# Fitting an antibody Fv to the surface of AlpA

A surface that sets hydrophobic helix faces beside a polar turn poses a double chemical problem. A binder has to cover the nonpolar side chains closely while supplying partners for the polar groups it takes away from water. The target here was a domain-sized sequence from AlpA, a putative DNA-binding transcriptional regulator of Hyphomicrobiales, and the binder was an antibody Fv. Every structure and binding outcome below was predicted by computer, and none was measured.

Target sequence: MNYHPELPASGFVTPQWVKRRYSISNSTMYSWLAQDYLPKTYRVGPRAVRFRVEDIREFEAKLLSAGKEG

Starting Fv: VH: QVQLQQWGAGLLKPSETLSLTCAVYGVSGPIYAWYWIRQPPGKGLEWIGEIWPGGFTRYNPSLKSRVTISVDTSKNQFSLKLSSVTAADTAVYYCARKDFLLTEGFLIPIEIWGQGTMVTVSS VL: DIQMTQSPSSLSASVGDRVTITCRASQSIESSLNWYQQKPGKAPKLLIYAASRLQSGVPSRFSGSGSGTDFTLTISSLQPEDFATYYCQQDNRSSKTFGQGTKLEIK

Folding the sequences together gives this model.
Amino acid sequence: MNYHPELPASGFVTPQWVKRRYSISNSTMYSWLAQDYLPKTYRVGPRAVRFRVEDIREFEAKLLSAGKEG
Amino acid sequence: QVQLQQWGAGLLKPSETLSLTCAVYGVSGPIYAWYWIRQPPGKGLEWIGEIWPGGFTRYNPSLKSRVTISVDTSKNQFSLKLSSVTAADTAVYYCARKDFLLTEGFLIPIEIWGQGTMVTVSS
Amino acid sequence: DIQMTQSPSSLSASVGDRVTITCRASQSIESSLNWYQQKPGKAPKLLIYAASRLQSGVPSRFSGSGSGTDFTLTISSLQPEDFATYYCQQDNRSSKTFGQGTKLEIK
């Protein structure tokens, strides 16, 4: 069964959510961060980072726009 | 569709620098990267490294001191240099490209490989 | 550094057989595991990514399962064109590692 978690209306999502939503490896996710494809993360604890939902929505909107140009 | 063609010198002497180039044809989605893999004759695959359009690289730790991967985005070409070669570097070298295409809320990877270049290091 | 160990190193099977190839990582790689098929003289072809996701254009008889350290590639009904060498690859860390390969021969 293919499982792609939905983007919440607001708040934050975890790195695990990002990997599951886009079906990407841990290494790919960090490469996307290093390339500034993914939005910056916010530290919410000593070993815990999150992505803002609004930033993820903007990321996905940019991908859709770029695909139409291609 | 994306296509790759690769070229470079296939016969080297020990201590020379291996230099290979890979050209990318076609246009793909907004997220992509290029990588090099090699395969010694009769043996398995070994990842050499990767490069992203903004210049970010990752290299196999066992090769890192000798390898440089670079990209010329204006020509849609990327290259591999491996310095100080020995017989152990004899292998088929592949370039490859991985693209990510957005479809209805998730990304689909597309992976395209070049034809391979046999590189032999002789004495 | 993460080592990937495949089993078996080779096997022979008949058309129609169910074939299982396993891959074990020396430490957890979560689901960051790919499977490749390589035919003689050709570049490898991606079959499965993220442990269980079927690549576009790959027949549904191929499937992948597992997470953590133990992973399986299954061919539900072997076809003559499935004669090849199969490699797993981890891409969970900055270094990417292939298994040693499994040669599948058709009887």
């Amino acid at each position: 069964m293919n499982y792609h978690p939905e983007l919440p209306a607001s708040g934050f999502v975890t790195p695990q959510w990002v990997k599951r939503r886009y079906s990407i490896s841990n290494s790919t996710m960090y490469s996307w961060l290093a390339q500034d494809y993914l939005p910056k993360t916010y530290r919410v604890g000593p070993r815990a980072v999150r992505f803002r939902v609004e930033d993820i929505r903007e990321f996905e909107a940019k991908l859709l726009s770029a695909g139409k140009e291609g | 569709q994306v296509q790759l063609q690769q070229w470079g010198a296939g016969l080297l002497k020990p201590s020379e620098t291996l230099s290979l180039t890979c050209a990318v044809y076609g246009v793909s989605g907004p997220i992509y990267a290029w990588y090099w893999i090699r395969q010694p004759p009769g043996k398995g695959l070994e990842w050499i490294g990767e490069i992203w359009p903004g210049g970010f690289t990752r290299y196999n730790p066992s090769l890192k001191s000798r390898v440089t991967i670079s990209v010329d985005t204006s020509k849609n070409q990327f290259s591999l240099k491996l310095s100080s070669v020995t017989a152990a570097d004899t292998a088929v070298y592949y370039c490859a490209r991985k693209d990510f295409l957005l479809t209805e809320g998730f990304l689909i990877p597309i992976e395209i490989w070049g034809q391979g270049t046999m590189v032999t290091v002789s004495s | 550094d993460i080592q990937m160990t495949q089993s078996p190193s080779s096997l022979s099977a008949s058309v129609g057989d169910r074939v299982t190839i396993t891959c074990r990582a020396s430490q957890s790689i979560e689901s960051s595991l790919n499977w490749y098929q390589q035919k003689p003289g050709k570049a490898p072809k991606l079959l499965i990514y993220a442990a269980s996701r079927l690549q576009s254009g790959v027949p549904s008889r191929f499937s992948g399962s597992g997470s953590g350290t133990d992973f399986t590639l299954t061919i539900s009904s072997l076809q003559p064109e499935d004669f090849a060498t199969y490699y797993c690859q981890q891409d969970n860390r900055s270094s990417k590692t292939f298994g040693q390969g499994t040669k599948l021969e058709i009887k």

Binder residues carry the prefix H: (heavy chain) or L: (light chain), and target residues carry none. Numbering runs sequentially along each chain, without an antibody numbering scheme. Each candidate was compared with the parent sequence, the best design at that point.

At the start, H:I31, H:W52, H:F100 and H:L107 surrounded W32, with contacts extending to Y22, Y37, F59 and L63. The light chain hydrogen-bonded to the turn at S25–S27, and L:E30 formed a salt bridge with K19.

## The aromatic face and its edges

With H:Y32F, H:F106Y and L:Y49Q, the binder was predicted to bind less avidly. The original residues had grazed Y37 and rested against H4 and S23, respectively. The candidate had no reliable binding pose, and the loss could not be assigned to any one change.

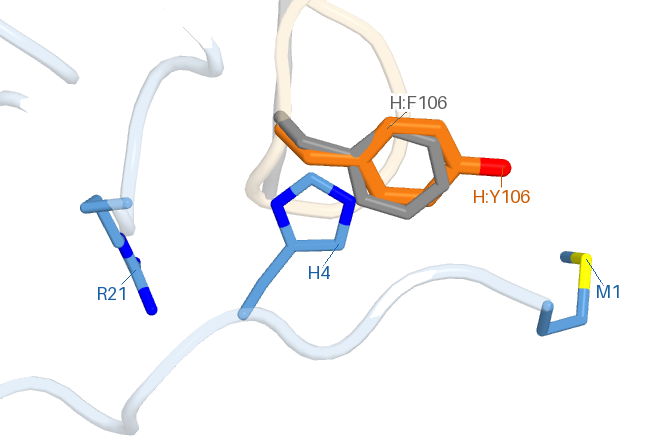
H:F106Y near target M1, H4 and R21, with the old side chain gray, the new one orange and target residues blue. These views use one predicted model apiece and draw its polar contacts as dashes; the text follows the consensus of the predictions, so the two can differ.

If L:S32D were made, predicted binding would be improved. Like the serine, this CDR-L1 aspartate lay against S25 and hydrogen-bonded to the N26 backbone, so the contacts alone did not explain the gain. A carboxylate may be a better acceptor at the start of a helix, where backbone NH groups are exposed. The change entered the parent sequence.

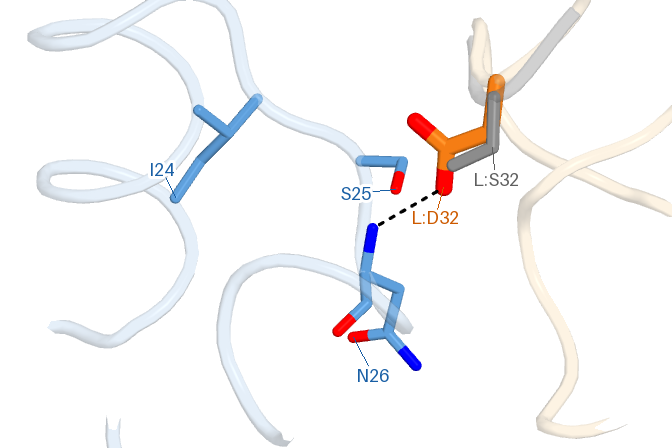
L:S32D beside target I24, S25 and N26.

For H:W52H, H:P53I and L:D91G, the computed outlook was strongly negative. The tryptophan had covered S31, W32, Q35 and Y37, the proline had skimmed Q35 and Y37, and the aspartate had hydrogen-bonded to S25 and S27. No credible pose remained, perhaps because both chains were weakened at once.

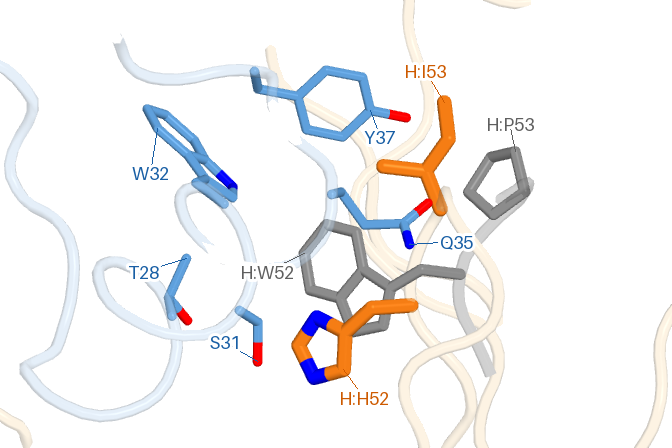
H:W52H and H:P53I, overlaid on the parent pose, near target S31, W32, Q35 and Y37.

With H:L107Y, the binder was expected to bind far less avidly. This CDR-H3 leucine had nestled among Y22, W32 and L63, whereas the tyrosine gave no dependable pose. The space may have been too confined for a rigid ring.

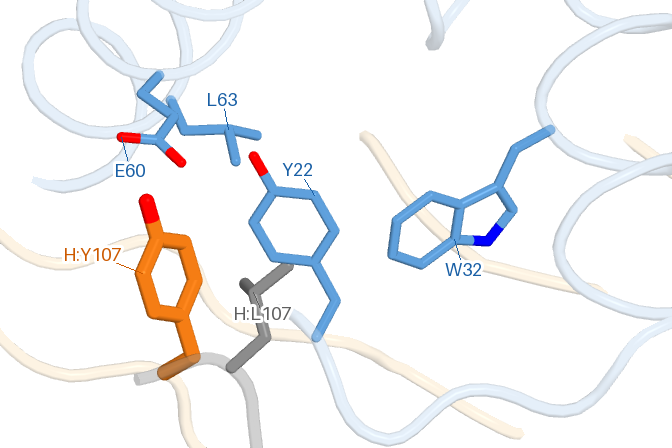
H:L107Y, overlaid on the parent pose, among target Y22, W32, E60 and L63.

Making H:G55Y would severely compromise binding, the model predicted. The CDR-H2 glycine had only brushed Q35, yet the candidate could not be placed with confidence. A bulky ring may have disturbed the loop, though the sparse contacts offered little explanation.

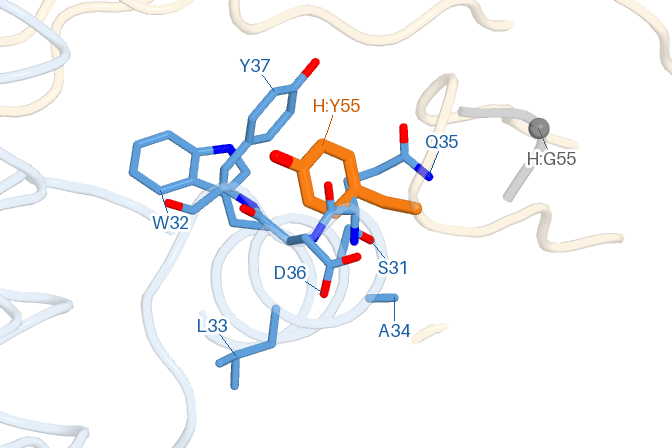
H:G55Y, overlaid on the parent pose, near target A34, Q35, D36 and Y37.

## The light chain at the S25–S27 turn

The predicted outlook for H:R58K, L:D32L and L:D91G was very poor. The arginine had hydrogen-bonded to S31, and the aspartates to the turn. No trustworthy pose emerged, plausibly because neither leucine nor glycine has a side chain that can accept such bonds.

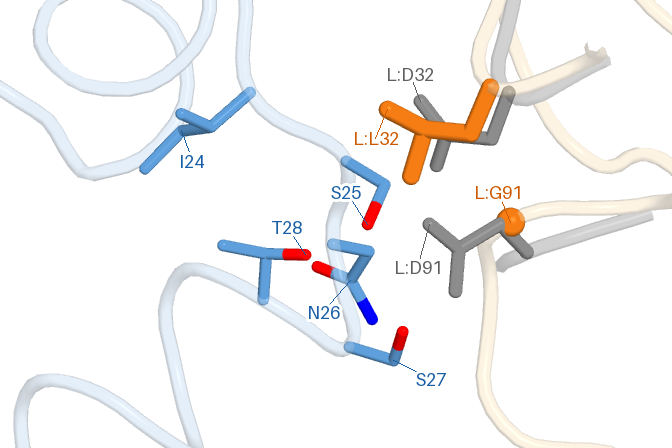
L:D91G and L:D32L, overlaid on the parent pose, beside target S25, N26 and S27.

With L:D91Y, modelled binding was much weaker. The CDR-L3 aspartate's bonds to S25 and S27 gave way to an uncertain pose. Since both glycine-bearing candidates had also fared badly, the position appeared to need a compact polar group.

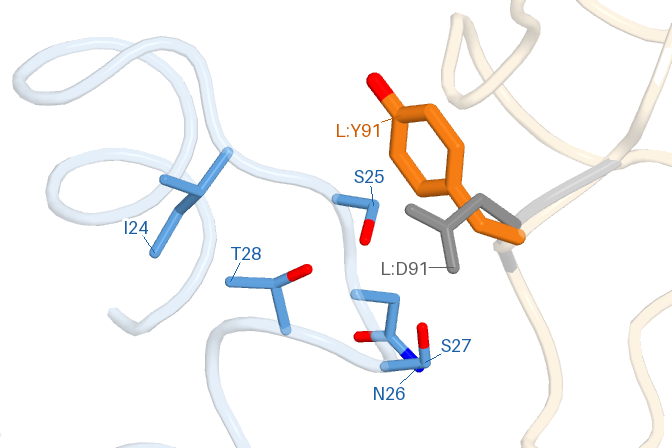
L:D91Y, overlaid on the parent pose, beside target S25, S27 and T28.

If H:I31N, L:R53A and L:N92H were made, predicted binding would be badly compromised. H:N31 kept Y37 but lost W32, F59 and L63, and L:A53 gave up hydrogen bonds to H4 and S23. Neighboring heavy-chain contacts with Y37, L63 and Q35 also disappeared. L:H92 engaged N26 and the S27 backbone more closely than asparagine had, but the losses apparently outweighed this.

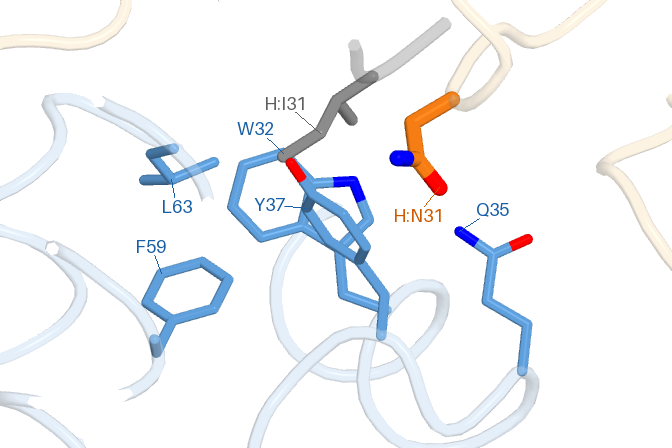
H:I31N near target W32, Y37, F59 and L63.

L:N92L had a sharply negative computed outlook. The asparagine had scarcely reached N26 and S27, while leucine pressed against N26 and made a backbone hydrogen bond with S27. These added contacts did not account for the result, although covering a polar turn with hydrocarbon may have been costly.

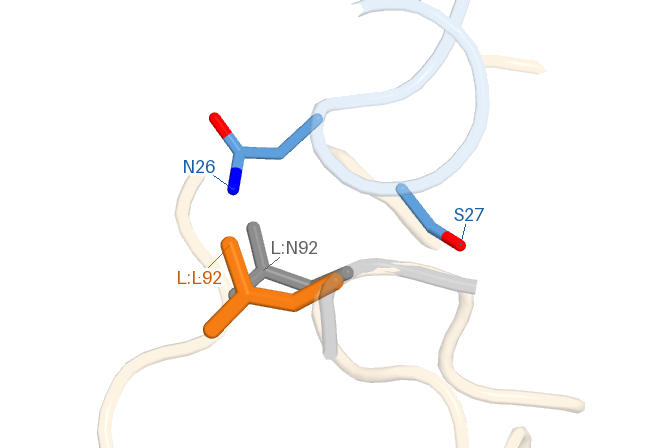
L:N92L beside target N26 and S27.

## The heavy-chain loops and the I24 flank

With H:L107M, L:D32F and L:Y49H, the binder was predicted to bind far less avidly. The pose shifted, and methionine met R21 and Y22, leaving W32 and L63. Phenylalanine touched K19 and S25 but lacked the bond to N26, and histidine lay against H4 where tyrosine had skirted S23. Contacts with A34 and I24 and a hydrogen bond to H4 were lost elsewhere, so no single cause stood out.

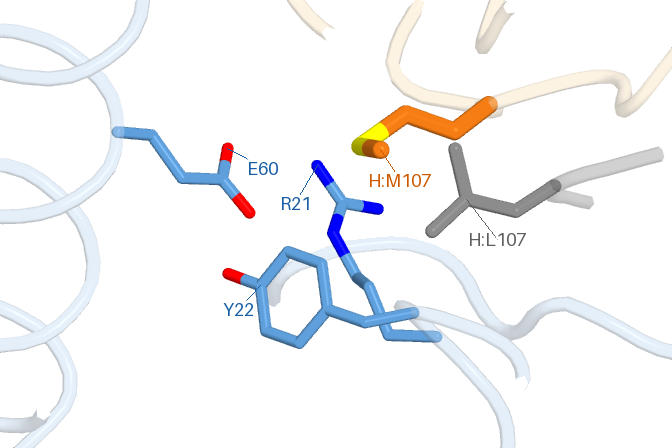
H:L107M near target R21, Y22 and E60, with the old binder overlaid on the new pose.

Introducing H:P53I, H:L107P and L:R93P would be expected to impair binding greatly. H:P53 and L:R93 had made only glancing contacts, whereas H:L107 had sat against Y22, W32 and L63. No convincing pose was found, possibly because moving prolines in and out distorted the loops.

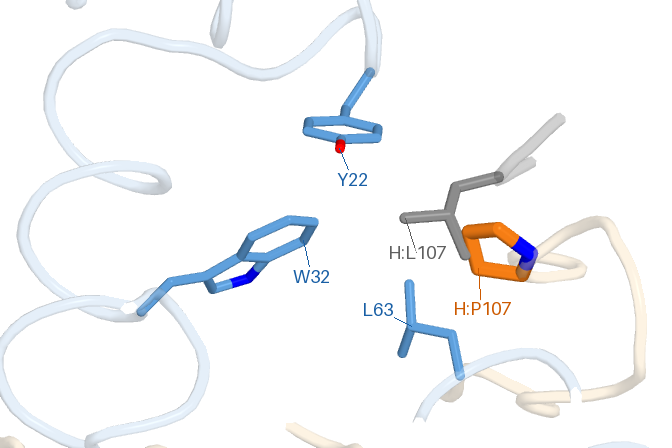
H:L107P, overlaid on the parent pose, near target Y22, W32 and L63.

The modelled outlook for H:I31L was negative. In CDR-H1, leucine retained W32 and Y37 but missed F59 and L63, and H:P30 also lost L63. A new bond from H:R58 to S27 did not compensate. Because the two side chains are isomers, the branching of isoleucine probably mattered as well as its hydrophobicity.

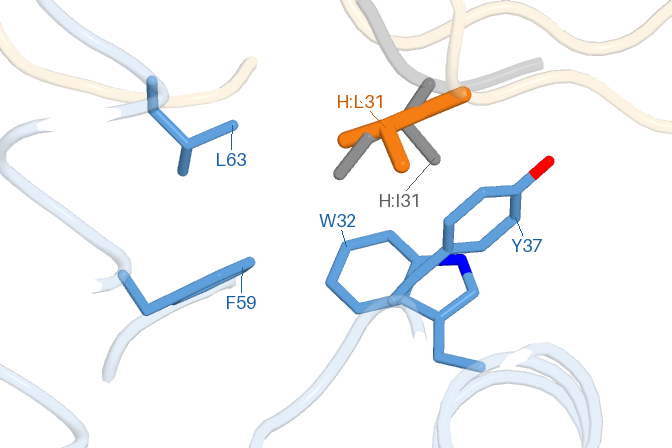
H:I31L near target W32, Y37, F59 and L63.

With H:G54R, H:L107Q and L:N92H, the binder was predicted to bind more avidly. Arginine kept the glycine's backbone bond to Q35, engaged that residue further and formed a salt bridge with D36. Glutamine gave up W32 and L63 but stayed against Y22 and hydrogen-bonded to its backbone. Histidine again settled against N26 and S27. Nearby, H:R58 gained bonds to S27, while H:F56 lost Q35 and H:F100 lost I24. The new polar pairings plausibly drove the gain, though their shares were unknown, and all three changes joined the parent sequence.

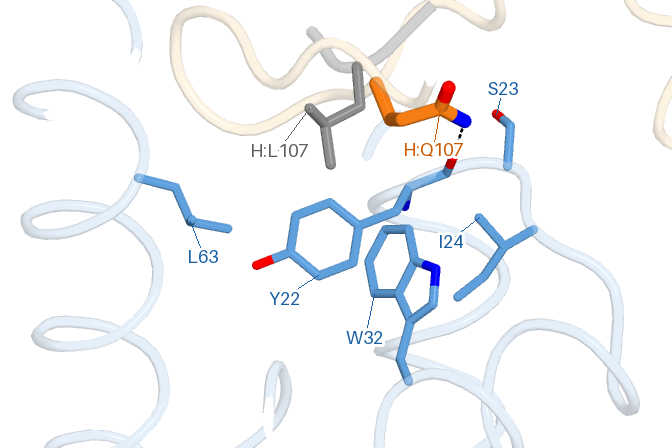
H:L107Q near target Y22, S23, W32 and L63.

If H:P30V, L:S31N and L:A50W were made, computed binding would be improved. Valine kept L63 and added a backbone hydrogen bond to Y37, while L:31 had no steady contact in either form. In CDR-L2, alanine had hardly reached S23, but tryptophan spread over K19, R20, S23 and I24 and bonded to the I24 backbone. An indole suits such a patch, offering a broad face and an NH donor, although its effect was not isolated. All three changes were carried forward.

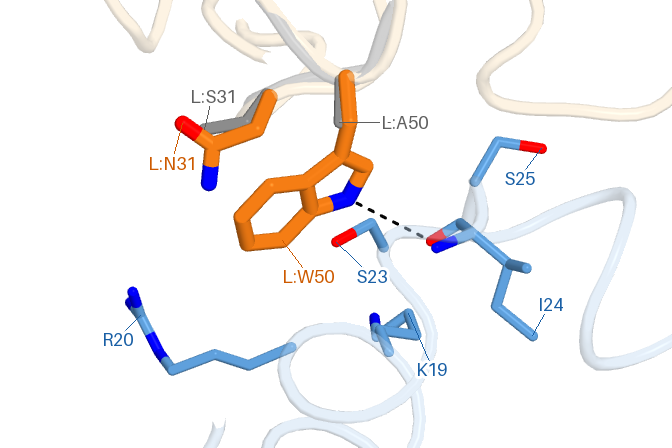
L:A50W and L:S31N near target K19, R20, S23 and I24.

## The loops facing H4, Q35 and Y37

For H:F106G, L:D32S and L:H92N, the predicted outlook was unfavorable. Glycine removed the ring resting on H4, and serine lacked the bond to N26. Asparagine still bonded to N26 and S27 but no longer lay snugly against N26. H:Q107 gained contacts, while H:R54, L:Y49 and L:W50 lost some. The decline agreed with the earlier advantage of L:D32, without singling it out.

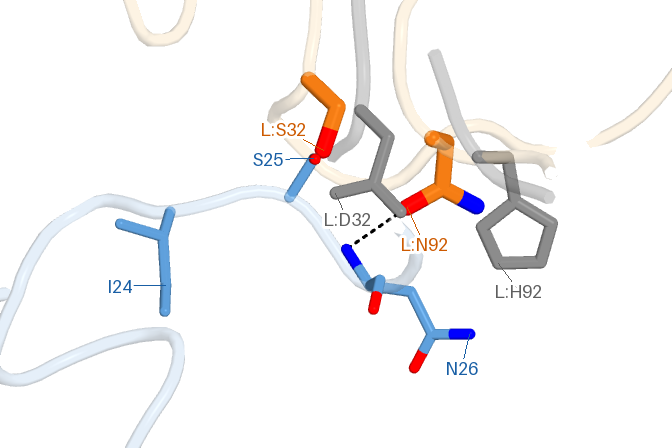
L:H92N and L:D32S beside target I24, S25 and N26.

With H:G55R, H:F56Y and H:G105S, the binder was expected to bind much as before, and the parent sequence was kept. Arginine found no steady partner, and tyrosine covered S31 and A34 as phenylalanine had. Serine exchanged a backbone bond to R21 for side-chain bonds to R21 and E60. Glycine was therefore not indispensable at H:55, at least in this setting.

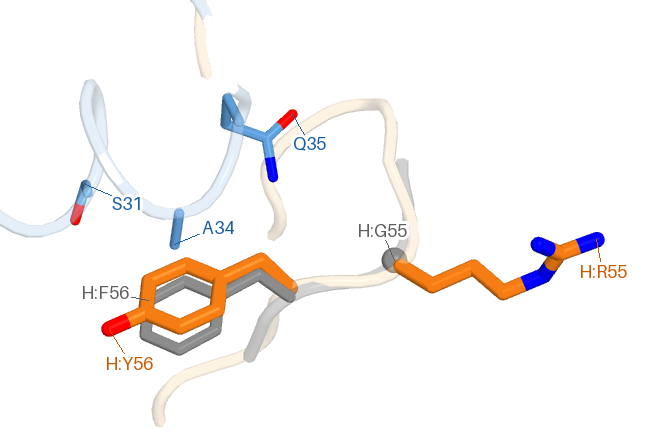
H:F56Y and H:G55R near target S31, A34 and Q35.

Making H:Y32V would leave predicted binding essentially untouched, and it was not adopted. Both side chains merely grazed Y37, and H:I31 lost F59 at no evident cost. This ring seemed to contribute little.

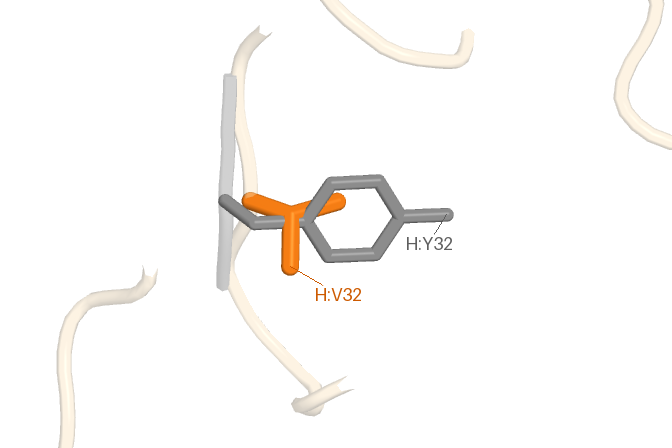
H:Y32V, with no target residue close enough to be drawn.

The computed outlook for H:F56G, H:F106V and L:R93S was neutral, so the parent sequence stood. Glycine surrendered S31 and A34, valine still met H4, and serine, like arginine, only skimmed S27. New bonds to S27 from H:R58 and L:K96 may have offset lost backbone bonds from L:D91 and L:H92.

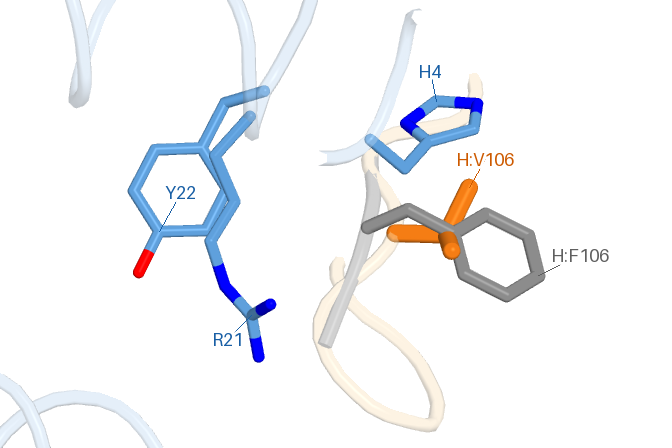
H:F106V near target H4, R21 and Y22.

## The assembled interface

The best design carried H:P30V, H:G54R, H:L107Q, L:S31N, L:S32D, L:A50W and L:N92H. Its modelled interface was confident, and it was predicted to bind far better than the starting Fv.

Final Fv: VH: QVQLQQWGAGLLKPSETLSLTCAVYGVSGVIYAWYWIRQPPGKGLEWIGEIWPRGFTRYNPSLKSRVTISVDTSKNQFSLKLSSVTAADTAVYYCARKDFLLTEGFQIPIEIWGQGTMVTVSS VL: DIQMTQSPSSLSASVGDRVTITCRASQSIENDLNWYQQKPGKAPKLLIYWASRLQSGVPSRFSGSGSGTDFTLTISSLQPEDFATYYCQQDHRSSKTFGQGTKLEIK

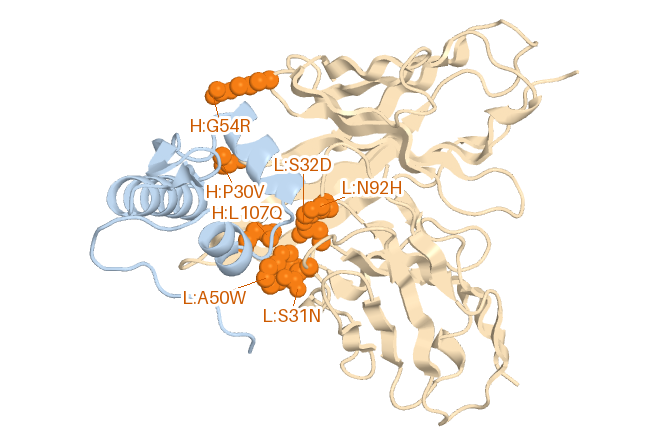
The final complex, with the target pale blue, the binder pale orange and side chains that differ from the start as orange spheres.

## What the target wants

The predictions favored closely fitted hydrophobic cover over W32, Y37, F59 and L63, supplied by H:I31, H:W52, H:F100 and H:L102. At H:31, even leucine was a poorer fit. At the S25–S27 turn they favored polar partners: aspartate at L:32 and L:91, and histidine or asparagine at L:92, with H:R58 bonding nearby.

Around these regions, the favored combinations placed arginine at H:54 opposite D36, a flexible glutamine at H:107 beside the Y22 backbone, valine at H:30 against L63, and tryptophan at L:50 across K19–I24. Each arrived with other changes, so its individual worth remained uncertain.

H:32, H:56 and L:93 appeared comparatively permissive, and H:106 accepted a smaller hydrophobe. The predictions argued against tyrosine at H:55, H:107 or L:91, against leucine at L:92, and against trading the turn's polar partners for nonpolar bulk, even where that added contacts.